The target was a DUF551 domain-containing protein.

Target sequence: MSKWIKCSEMLPGNGCTDKEFLVYETLNNAVQHDYYIVPDDGRKPFWNHYGKYVTHWMPLPEPPQE

Starting antibody Fv, numbered sequentially along each chain: VH: EVQLVESGGGLVKPGGSLKLSCAASGFDFSDYSMSWVRQSPEKRLEWVAEVSSSGIFTYYPDTLTGRFTISRDNAKNTLYLEMTSLRSEDTAMYYCASYKNHFAYWGQGTLVTVSA VL: DIVMTQSPSSLAVSVGEKVTMSCRSSQSLDDDDDEAYNLAWFQQKPGQSPKMLIYWDDKRSSGVPDRFTGSGSGTDFTLTISSVQAEDLAVYYCKQNIYPQTFGGGTKLEIK

Here is the predicted structure of the unmutated complex.
């Protein structure tokens, strides 16, 4: 069973730019979707919608199987 | 290459329903979240709905919750917006947009007119 | 919800002039250490759908000319056109990325 990953412990890798994840964010104290961004212009990696408010993440579930 | 084509707009009476479609091609549709954005006759832009790439998470402004339903069929590369209890203020051009390249790809829109 | 306020609502300039327009949010969009970039600018020419100009506060979308510059942070953002061209006749909208996403009311740019 997937568990929340603390951003302080580990972030998605550089191959994950523009990939969607489940996140927990502290602006609204809610579970959201967000995108992890690894820019190609020298900026630090960041979460597209919730930025520093993202404290935990996990992969999206796999699609349902037939 | 990337194409988003909306359809299903038209004239409808208040209280009525419509279901909009957006056919996507030229990219891996199932990798990206999708949105509907509308533009009123007064040219105000309003984000209407968003659905995650898997279809599991949906987001709406509070004022539209319960009346509008966004969904997607990743096997058909198609995005949908089901609208119910339509009001005259829902009259707008409805655009389909993809997160791909940070919402750089918008369709041409489909017009919805709600009039007695 | 975060309210986005644009000013001026319209302006008219001659070709070659510099234009600035403002977008202000009702609460901060970015952090102090540049770890969030929640503002975008769109251009909508007459009869067309909106097109992305600027995302991540100041990143030009592909094919957008160098004369367009996004700047600002926190609650105050500016779009600058360094030397306006006739084809820049459009309405310009800002948008913030935090849910629920919201647009400003637009700034109409006219060419004298």
């Amino acid at each position: 069973m997937s568990k929340w990953i603390k951003c302080s412990e580990m972030l998605p890798g550089n191959g994950c730019t523009d990939k969607e994840f489940l996140v927990y964010e502290t602006l609204n104290n809610a579970v959201q979707h967000d995108y992890y961004i690894v820019p190609d212009d020298g900026r630090k990696p960041f979460w597209n919608h919730y930025g520093k408010y993202v404290t935990h993440w996990m992969p999206l579930p796999e699609p349902p199987q037939e | 290459e990337v194409q988003l084509v909306e359809s299903g707009g038209g004239l409808v009476k208040p209280g009525g329903s419509l279901k909009l479609s957006c056919a996507a091609s030229g990219f891996d549709f199932s990798d990206y979240s999708m949105s509907w954005v509308r533009q009123s006759p007064e040219k105000r832009l309003e984000w209407v709905a968003e659905v995650s790439s898997s279809g599991i998470f949906t987001y709406y402004p509070d004022t539209l919750t319960g009346r509008f339903t966004i969904s997607r069929d990743n096997a058909k590369n198609t995005l949908y917006l089901e609208m119910t209890s339509l009001r005259s203020e829902d009259t707008a051009m409805y655009y389909c947009a993809s997160y791909k390249n940070h919402f750089a790809y918008w369709g041409q829109g489909t017009l919805v007119t709600v009039s007695a | 919800d975060i309210v986005m306020t644009q000013s001026p609502s319209s302006l008219a300039v001659s070709v070659g002039e510099k234009v600035t327009m403002s977008c202000r949010s009702s609460q901060s969009l970015d952090d102090d250490d540049d770890e969030a970039y929640n503002l975008a600018w769109f251009q909508q020419k007459p009869g067309q759908s909106p097109k992305m100009l600027i995302y991540w506060d100041d990143k030009r979308s592909s094919g957008v000319p160098d004369r367009f510059t996004g700047s600002g942070s926190g609650t105050d953002f500016t779009l600058t056109i360094s030397s306006v061209q006739a084809e820049d006749l459009a309405v310009y909208y800002c948008k913030q990325n935090i849910y629920p996403q919201t647009f400003g009311g637009g700034t109409k740019l006219e060419i004298k």

All structures and binding effects were computed and would need experimental confirmation.

## Variant 1

In our computational screen, heavy-chain F57I, Y59F and Y99T with light-chain Y99F were predicted to leave binding about unchanged. Neither this variant nor the starting design had a reliable pose, and the start remained the reference, the best design so far.

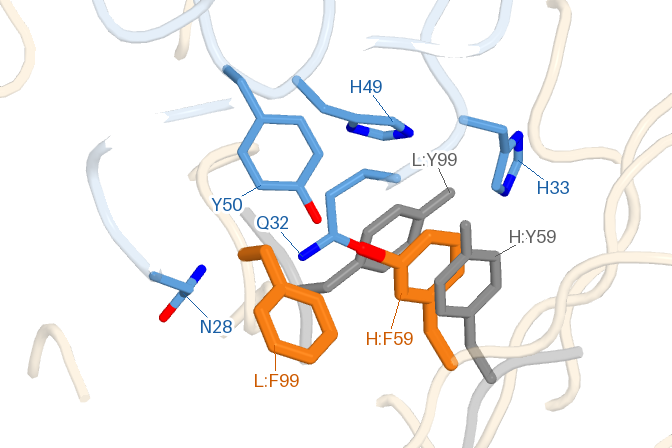
Light-chain Y99F and heavy-chain Y59F near target Gln32, His33, His49 and Tyr50, with old side chains gray, new ones orange and target residues blue. Dashes in these pictures mark polar contacts in a single prediction; the text counts only contacts that most of the models share.

## Variant 2

With light-chain Y37F and K59Q, the antibody was expected to bind less tightly. The replacements removed a hydroxyl and a positive charge, but no dependable contacts explained the decline. Both were discarded.

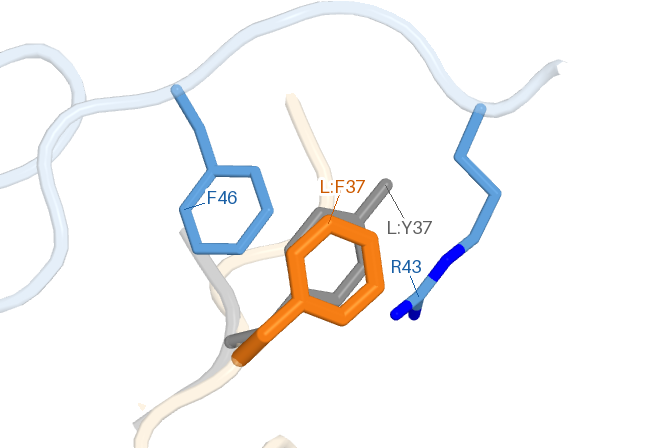
Light-chain Y37F with target Arg43 and Phe46.

## Variant 3

Heavy-chain S52G and Y99F left predicted binding essentially unchanged. Each removed a hydroxyl, from CDR-H2 and CDR-H3 respectively. The pose stayed uncertain, and neither was kept.

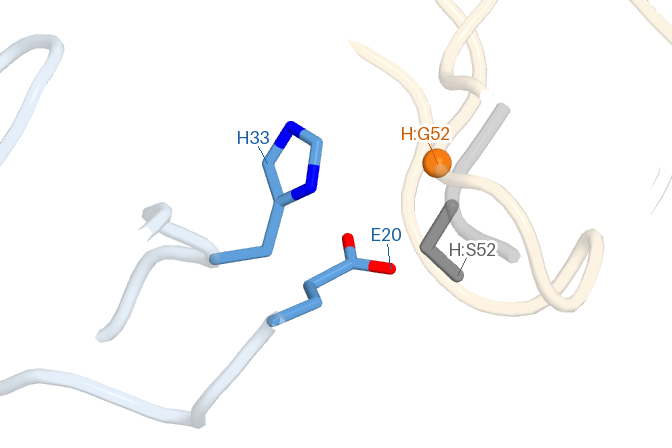
Heavy-chain S52G with target Glu20 and His33.

## Variant 4

Heavy-chain S33E and F57L gave a design predicted to be on par with the reference. An acid in CDR-H1 and a smaller hydrophobic residue in CDR-H2 did not settle the pose, and the reference stood.

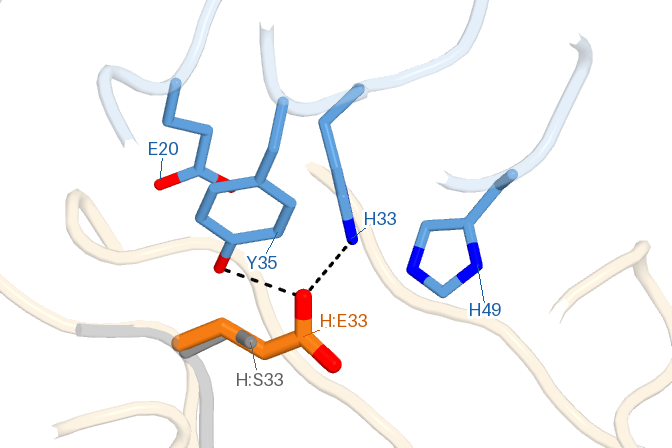
Heavy-chain S33E with target Glu20, His33, Tyr35 and His49.

## Variant 5

Heavy-chain Y59Q and light-chain Y99N were computed to make little difference to binding. Exchanging these aromatic rings for amides left the antibody's placement unresolved, and neither was retained.

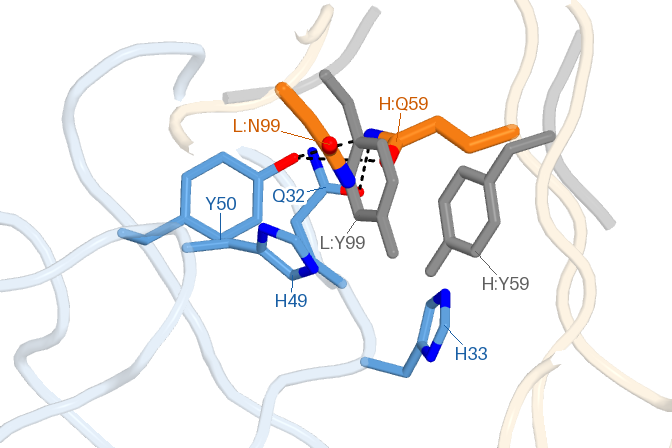
Light-chain Y99N and heavy-chain Y59Q with target Gln32, His33, His49 and Tyr50.

## Variant 6

With light-chain W56R and N97L, binding was expected to be weaker. A large ring became a charged group and an amide became hydrophobic, but the pose was too uncertain to show a cause. The pair was dropped.

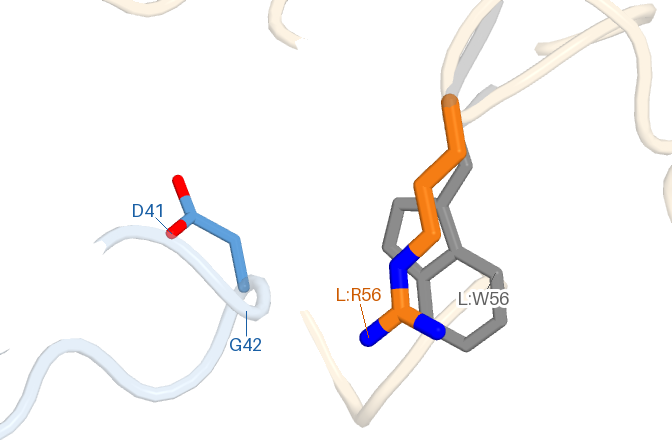
Light-chain W56R with target Asp41 and Gly42, the old binder overlaid on the new pose.

## Variant 7

Heavy-chain Y59D and light-chain I98S strengthened predicted binding, and this variant became the reference. A defined pose emerged, with heavy-chain Asp59 hydrogen-bonded to target His33 and light-chain Ser98 to the backbone of target His49. These small polar groups may have helped locate the antibody, although neither was tested alone.

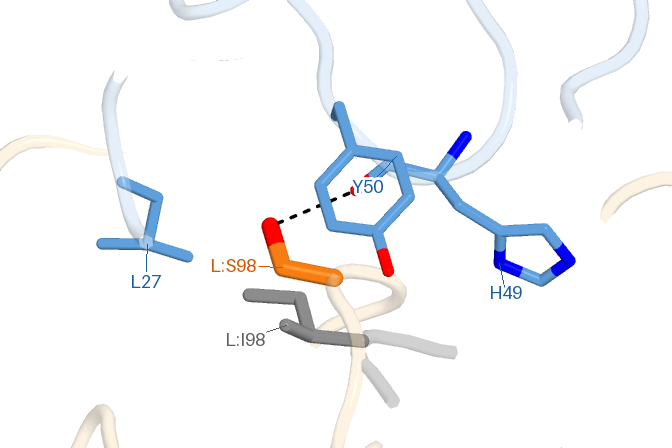
Light-chain I98S with target Leu27, His49 and Tyr50.

## Variant 8

Heavy-chain S52D with light-chain D33E, N97F and S98G produced what was predicted to be a far poorer binder, and the reference stood. The pose was no longer reliable. Previously, light-chain Asn97 had hydrogen-bonded to target Asn48 and His49, light-chain Ser98 had bonded to the His49 backbone, and light-chain Asp33 had formed a salt bridge with target Lys44. Phenylalanine cannot supply asparagine's side-chain hydrogen bonds, which may have contributed, as may the new heavy-chain acid near target Glu20.

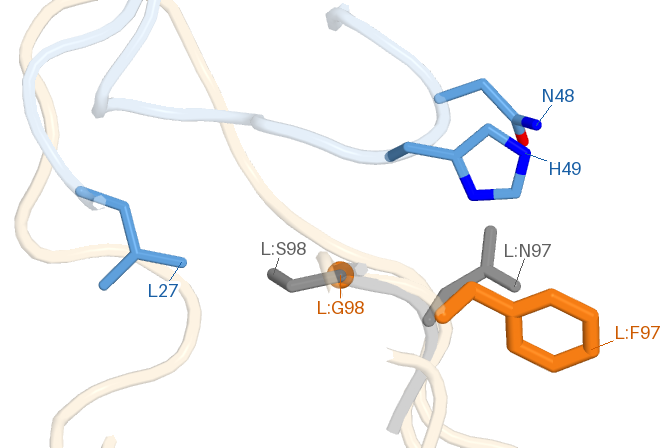
Light-chain N97F and S98G with target Leu27, Asn48 and His49, the variant overlaid on the earlier pose.

## Variant 9

In the screen, light-chain Q27V, W56Q, D58W and N97Y were predicted to weaken binding greatly and were discarded. No clear pose remained. In the reference light chain, Trp56 had rested against target Ile37, Pro39, Arg43 and Phe46, Asp58 had paired with target Arg43, and Gln27 had hydrogen-bonded to target Tyr53. Losing these groups and the Asn97 amide probably removed several anchors at once.

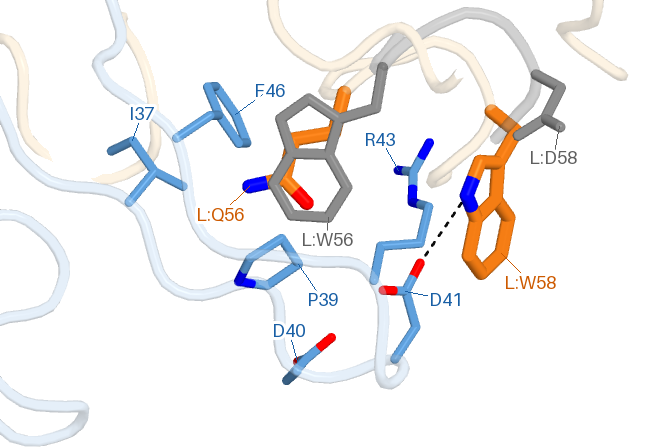
Light-chain W56Q and D58W with target Ile37, Pro39, Arg43 and Phe46.

## Variant 10

With heavy-chain S53D and D59Y and light-chain K59R and Y99R, the antibody was expected to bind much more tightly, and it became the reference.

The restored heavy-chain Tyr59 lay against target His33 and hydrogen-bonded to its backbone and to target Gln32, whereas aspartate had reached only His33. Heavy-chain Asp53 packed against and hydrogen-bonded to target Tyr35, which serine had only grazed, though it also pressed against the like-charged target Glu20.

Light-chain Arg59 formed salt bridges with target Asp40 and Asp41, whereas lysine had engaged only Asp40. Light-chain Arg99 preserved tyrosine's contacts with target His49 and Tyr50 and added hydrogen bonds to target His33. Arginine's broad guanidinium group suits such bridging, but the gain could not be assigned to any one replacement.

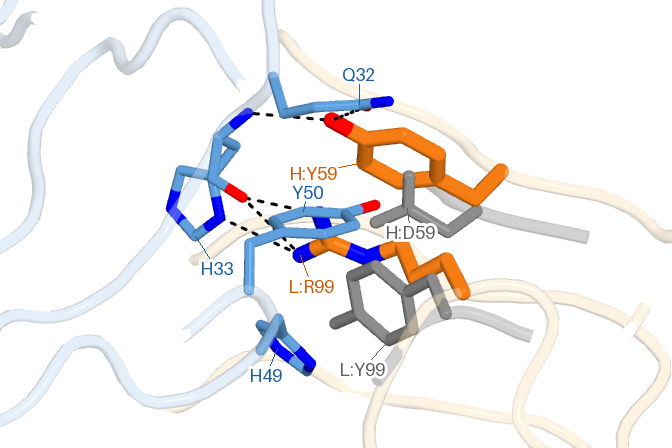
Light-chain Y99R and heavy-chain D59Y with target Gln32, His33, His49 and Tyr50.

## Variant 11

Heavy-chain F57L and light-chain S98P sharply weakened modelled binding and were not kept. Heavy-chain Phe57 had covered target Leu22, His33 and Leu60, whereas leucine reached only His33. Light-chain Pro98 met target Leu27 and Tyr50 but lacked serine's hydrogen bond. Reduced CDR-H2 packing, which extended to heavy-chain Ser52 and Asp53, was a plausible cause, as was proline's constraint on CDR-L3.

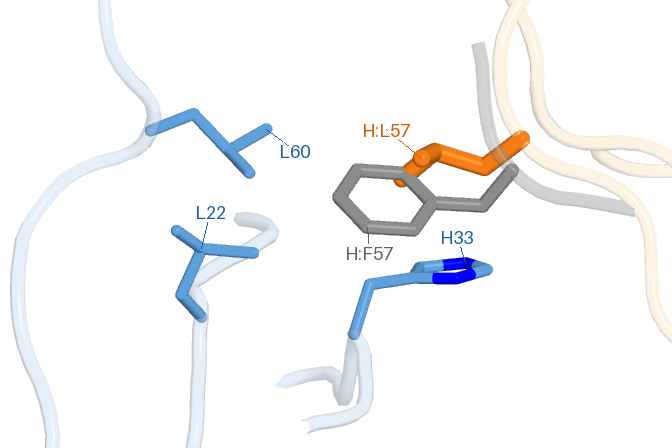
Heavy-chain F57L with target Leu22, His33 and Leu60.

## Variant 12

Heavy-chain S33Y with light-chain D30F, Y37F and D58E yielded a much poorer predicted binder, leaving the reference in place. The pose became uncertain. Heavy-chain Ser33 had sat against target Tyr35, where a bulky ring may not have fitted. The other replacements may have disturbed light-chain Tyr37's packing on target Arg43, Lys44 and Phe46, or light-chain Asp58's salt bridge to Arg43.

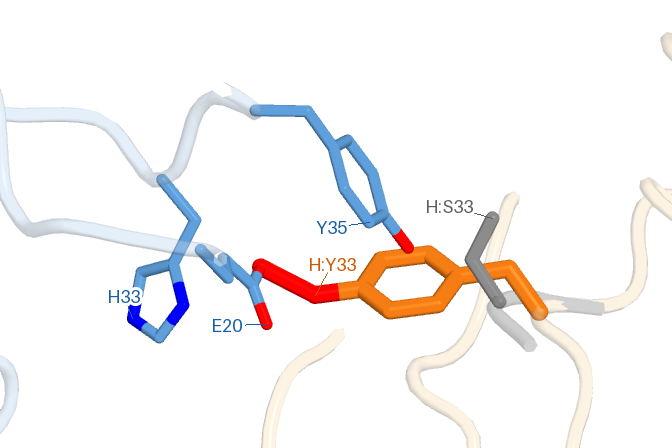
Heavy-chain S33Y with target Glu20, His33 and Tyr35.

## Variant 13

Heavy-chain K100R and light-chain E35D were predicted to leave binding much the same and were not adopted. Heavy-chain Arg100 traded lysine's packing on target Asp18 and Tyr35 for a salt bridge with Asp18, possibly an even exchange. Light-chain residue 35 went from no stable contact to merely brushing target Lys44.

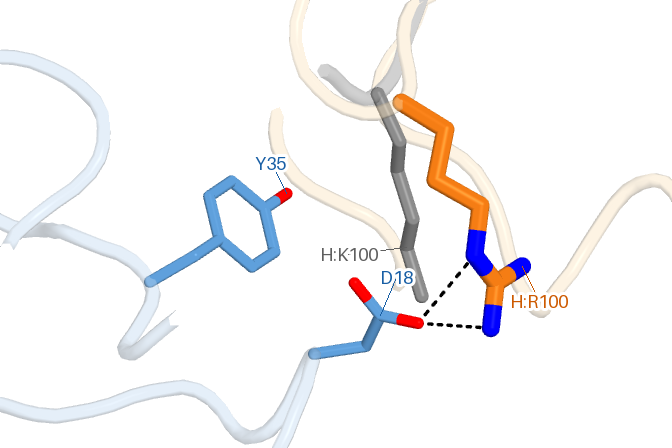
Heavy-chain K100R with target Asp18 and Tyr35.

## Variant 14

With heavy-chain F57T and Y59V, the antibody was expected to bind far less tightly, and both were discarded. Heavy-chain Thr57 hydrogen-bonded to target His33 but lost target Leu22 and Leu60, while heavy-chain Val59 lost tyrosine's hydrogen bonds and scarcely reached His33. New light-chain contacts with target Lys44 and Lys52 did not compensate. Together with variant 11, this suggested that the established pose favored aromatic rings around target His33.

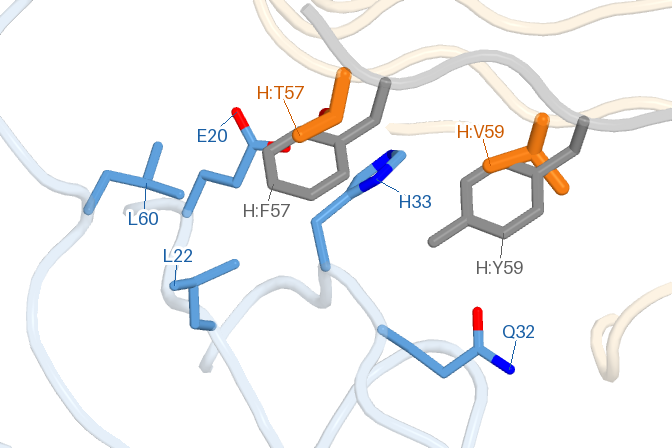
Heavy-chain F57T and Y59V with target Leu22, Gln32, His33 and Leu60.

## Variant 15

Light-chain D32S and R99Y greatly weakened computed binding and were dropped. Light-chain Ser32 lost aspartate's salt bridge to target Lys44. Light-chain Tyr99 still contacted target His33, His49 and Tyr50 extensively but lacked arginine's hydrogen bond to the His33 backbone. Either loss may have mattered, although the contacts did not clearly explain so large a decline.

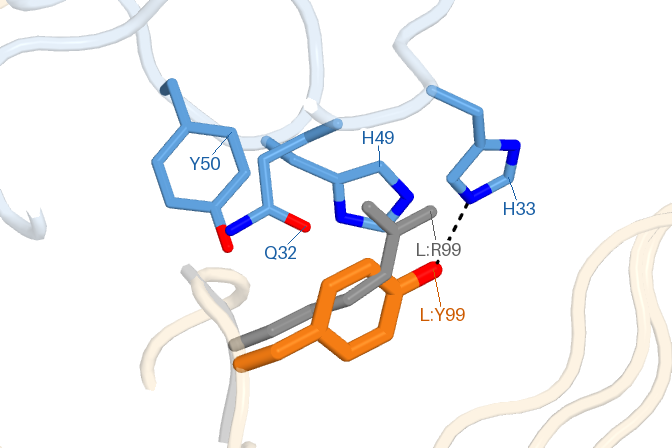
Light-chain R99Y with target Gln32, His33, His49 and Tyr50.

## Variant 16

Light-chain N38L and S98I gave a better predicted binder, which became the reference. Light-chain Leu38 packed against target Phe46 and Asn48, whereas asparagine had made only glancing contacts. The restored light-chain Ile98 exchanged serine's hydrogen bond for packing against target Leu27, Tyr50 and Tyr53. Together, they probably buried more of this aromatic-rich target loop.

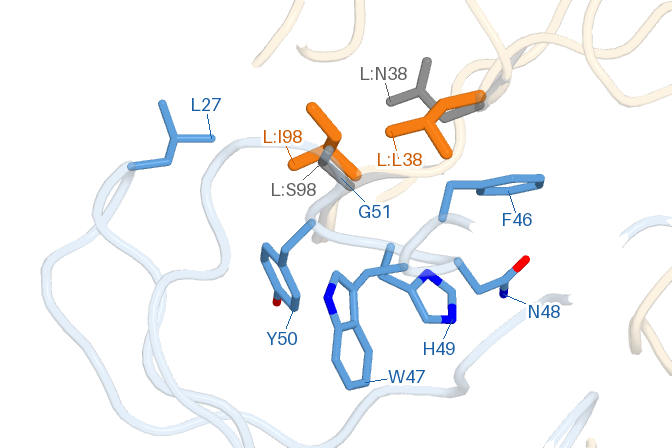
Light-chain S98I and N38L with target Leu27, Phe46, Asn48 and Tyr50.

## Variant 17

In the screen, heavy-chain S33E and light-chain D30S were predicted to leave binding roughly unchanged, and neither was kept. Heavy-chain Glu33 stayed against target Tyr35 and added a hydrogen bond to target His49, while light-chain residue 30 still only skimmed target Lys52. New CDR-L1 salt bridges to target Arg43 and Lys44 may have been offset by lost packing at light-chain Leu38 and Trp56.

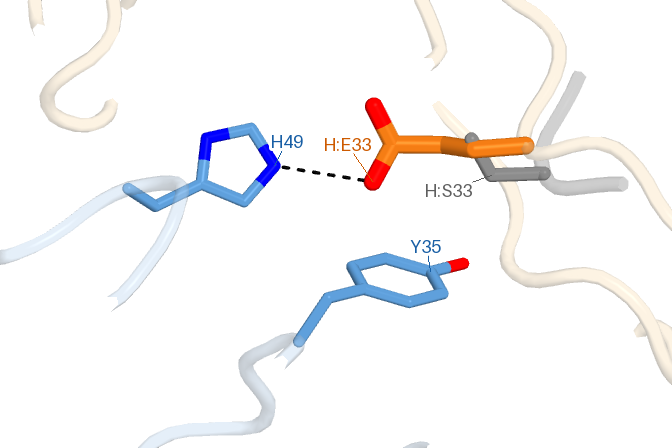
Heavy-chain S33E with target Tyr35 and His49.

## Final design and target preferences

Variant 16 was the best overall, with a confidently modelled interface and far stronger predicted binding than the start. It carried heavy-chain S53D and light-chain N38L, K59R and Y99R, both replacements from variant 7 having been reversed.

Final sequence: VH: EVQLVESGGGLVKPGGSLKLSCAASGFDFSDYSMSWVRQSPEKRLEWVAEVSDSGIFTYYPDTLTGRFTISRDNAKNTLYLEMTSLRSEDTAMYYCASYKNHFAYWGQGTLVTVSA VL: DIVMTQSPSSLAVSVGEKVTMSCRSSQSLDDDDDEAYLLAWFQQKPGQSPKMLIYWDDRRSSGVPDRFTGSGSGTDFTLTISSVQAEDLAVYYCKQNIRPQTFGGGTKLEIK

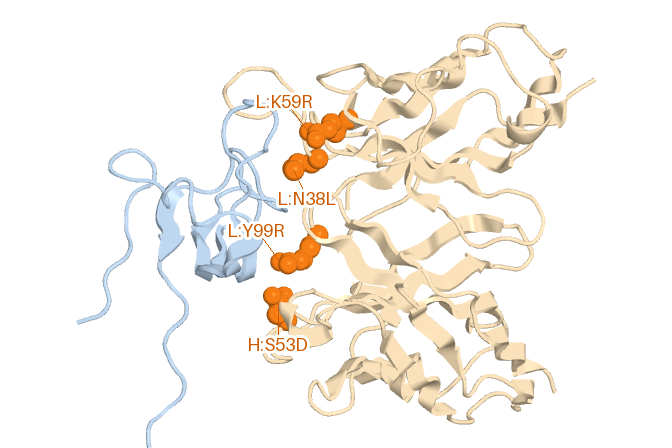
The final complex, with the target pale blue, the antibody pale orange and side chains that differ from the start as orange spheres.

On the heavy chain, the predictions favored aromatic residues over the target's strands: Phe57 against target Leu22, His33 and Leu60, and Tyr59 hydrogen-bonding to target Gln32 and His33. Compact polar heavy-chain residues, Ser33 and Asp53, suited target Tyr35, while heavy-chain Lys100 and Asn101 met target Asp18.

On the light chain, they favored aromatic or hydrophobic side chains at Tyr37, Leu38 and Trp56 around target Phe46, and at Ile98 against target Leu27, Tyr50 and Tyr53. Complementary charges flanked this packing, with light-chain Asp58 facing target Arg43 and light-chain Arg59 facing target Asp40 and Asp41. Light-chain Asn97 and Arg99 supplied hydrogen bonds to target His33, Asn48 and His49.

The predictions disfavored shrinking the heavy-chain aromatics at 57 and 59 within this interface, placing rings at heavy-chain 33 or light-chain 97, and replacing light-chain Tyr37, Trp56, Asp58 or Arg99. Because every variant combined replacements, these preferences for individual positions remained inferences.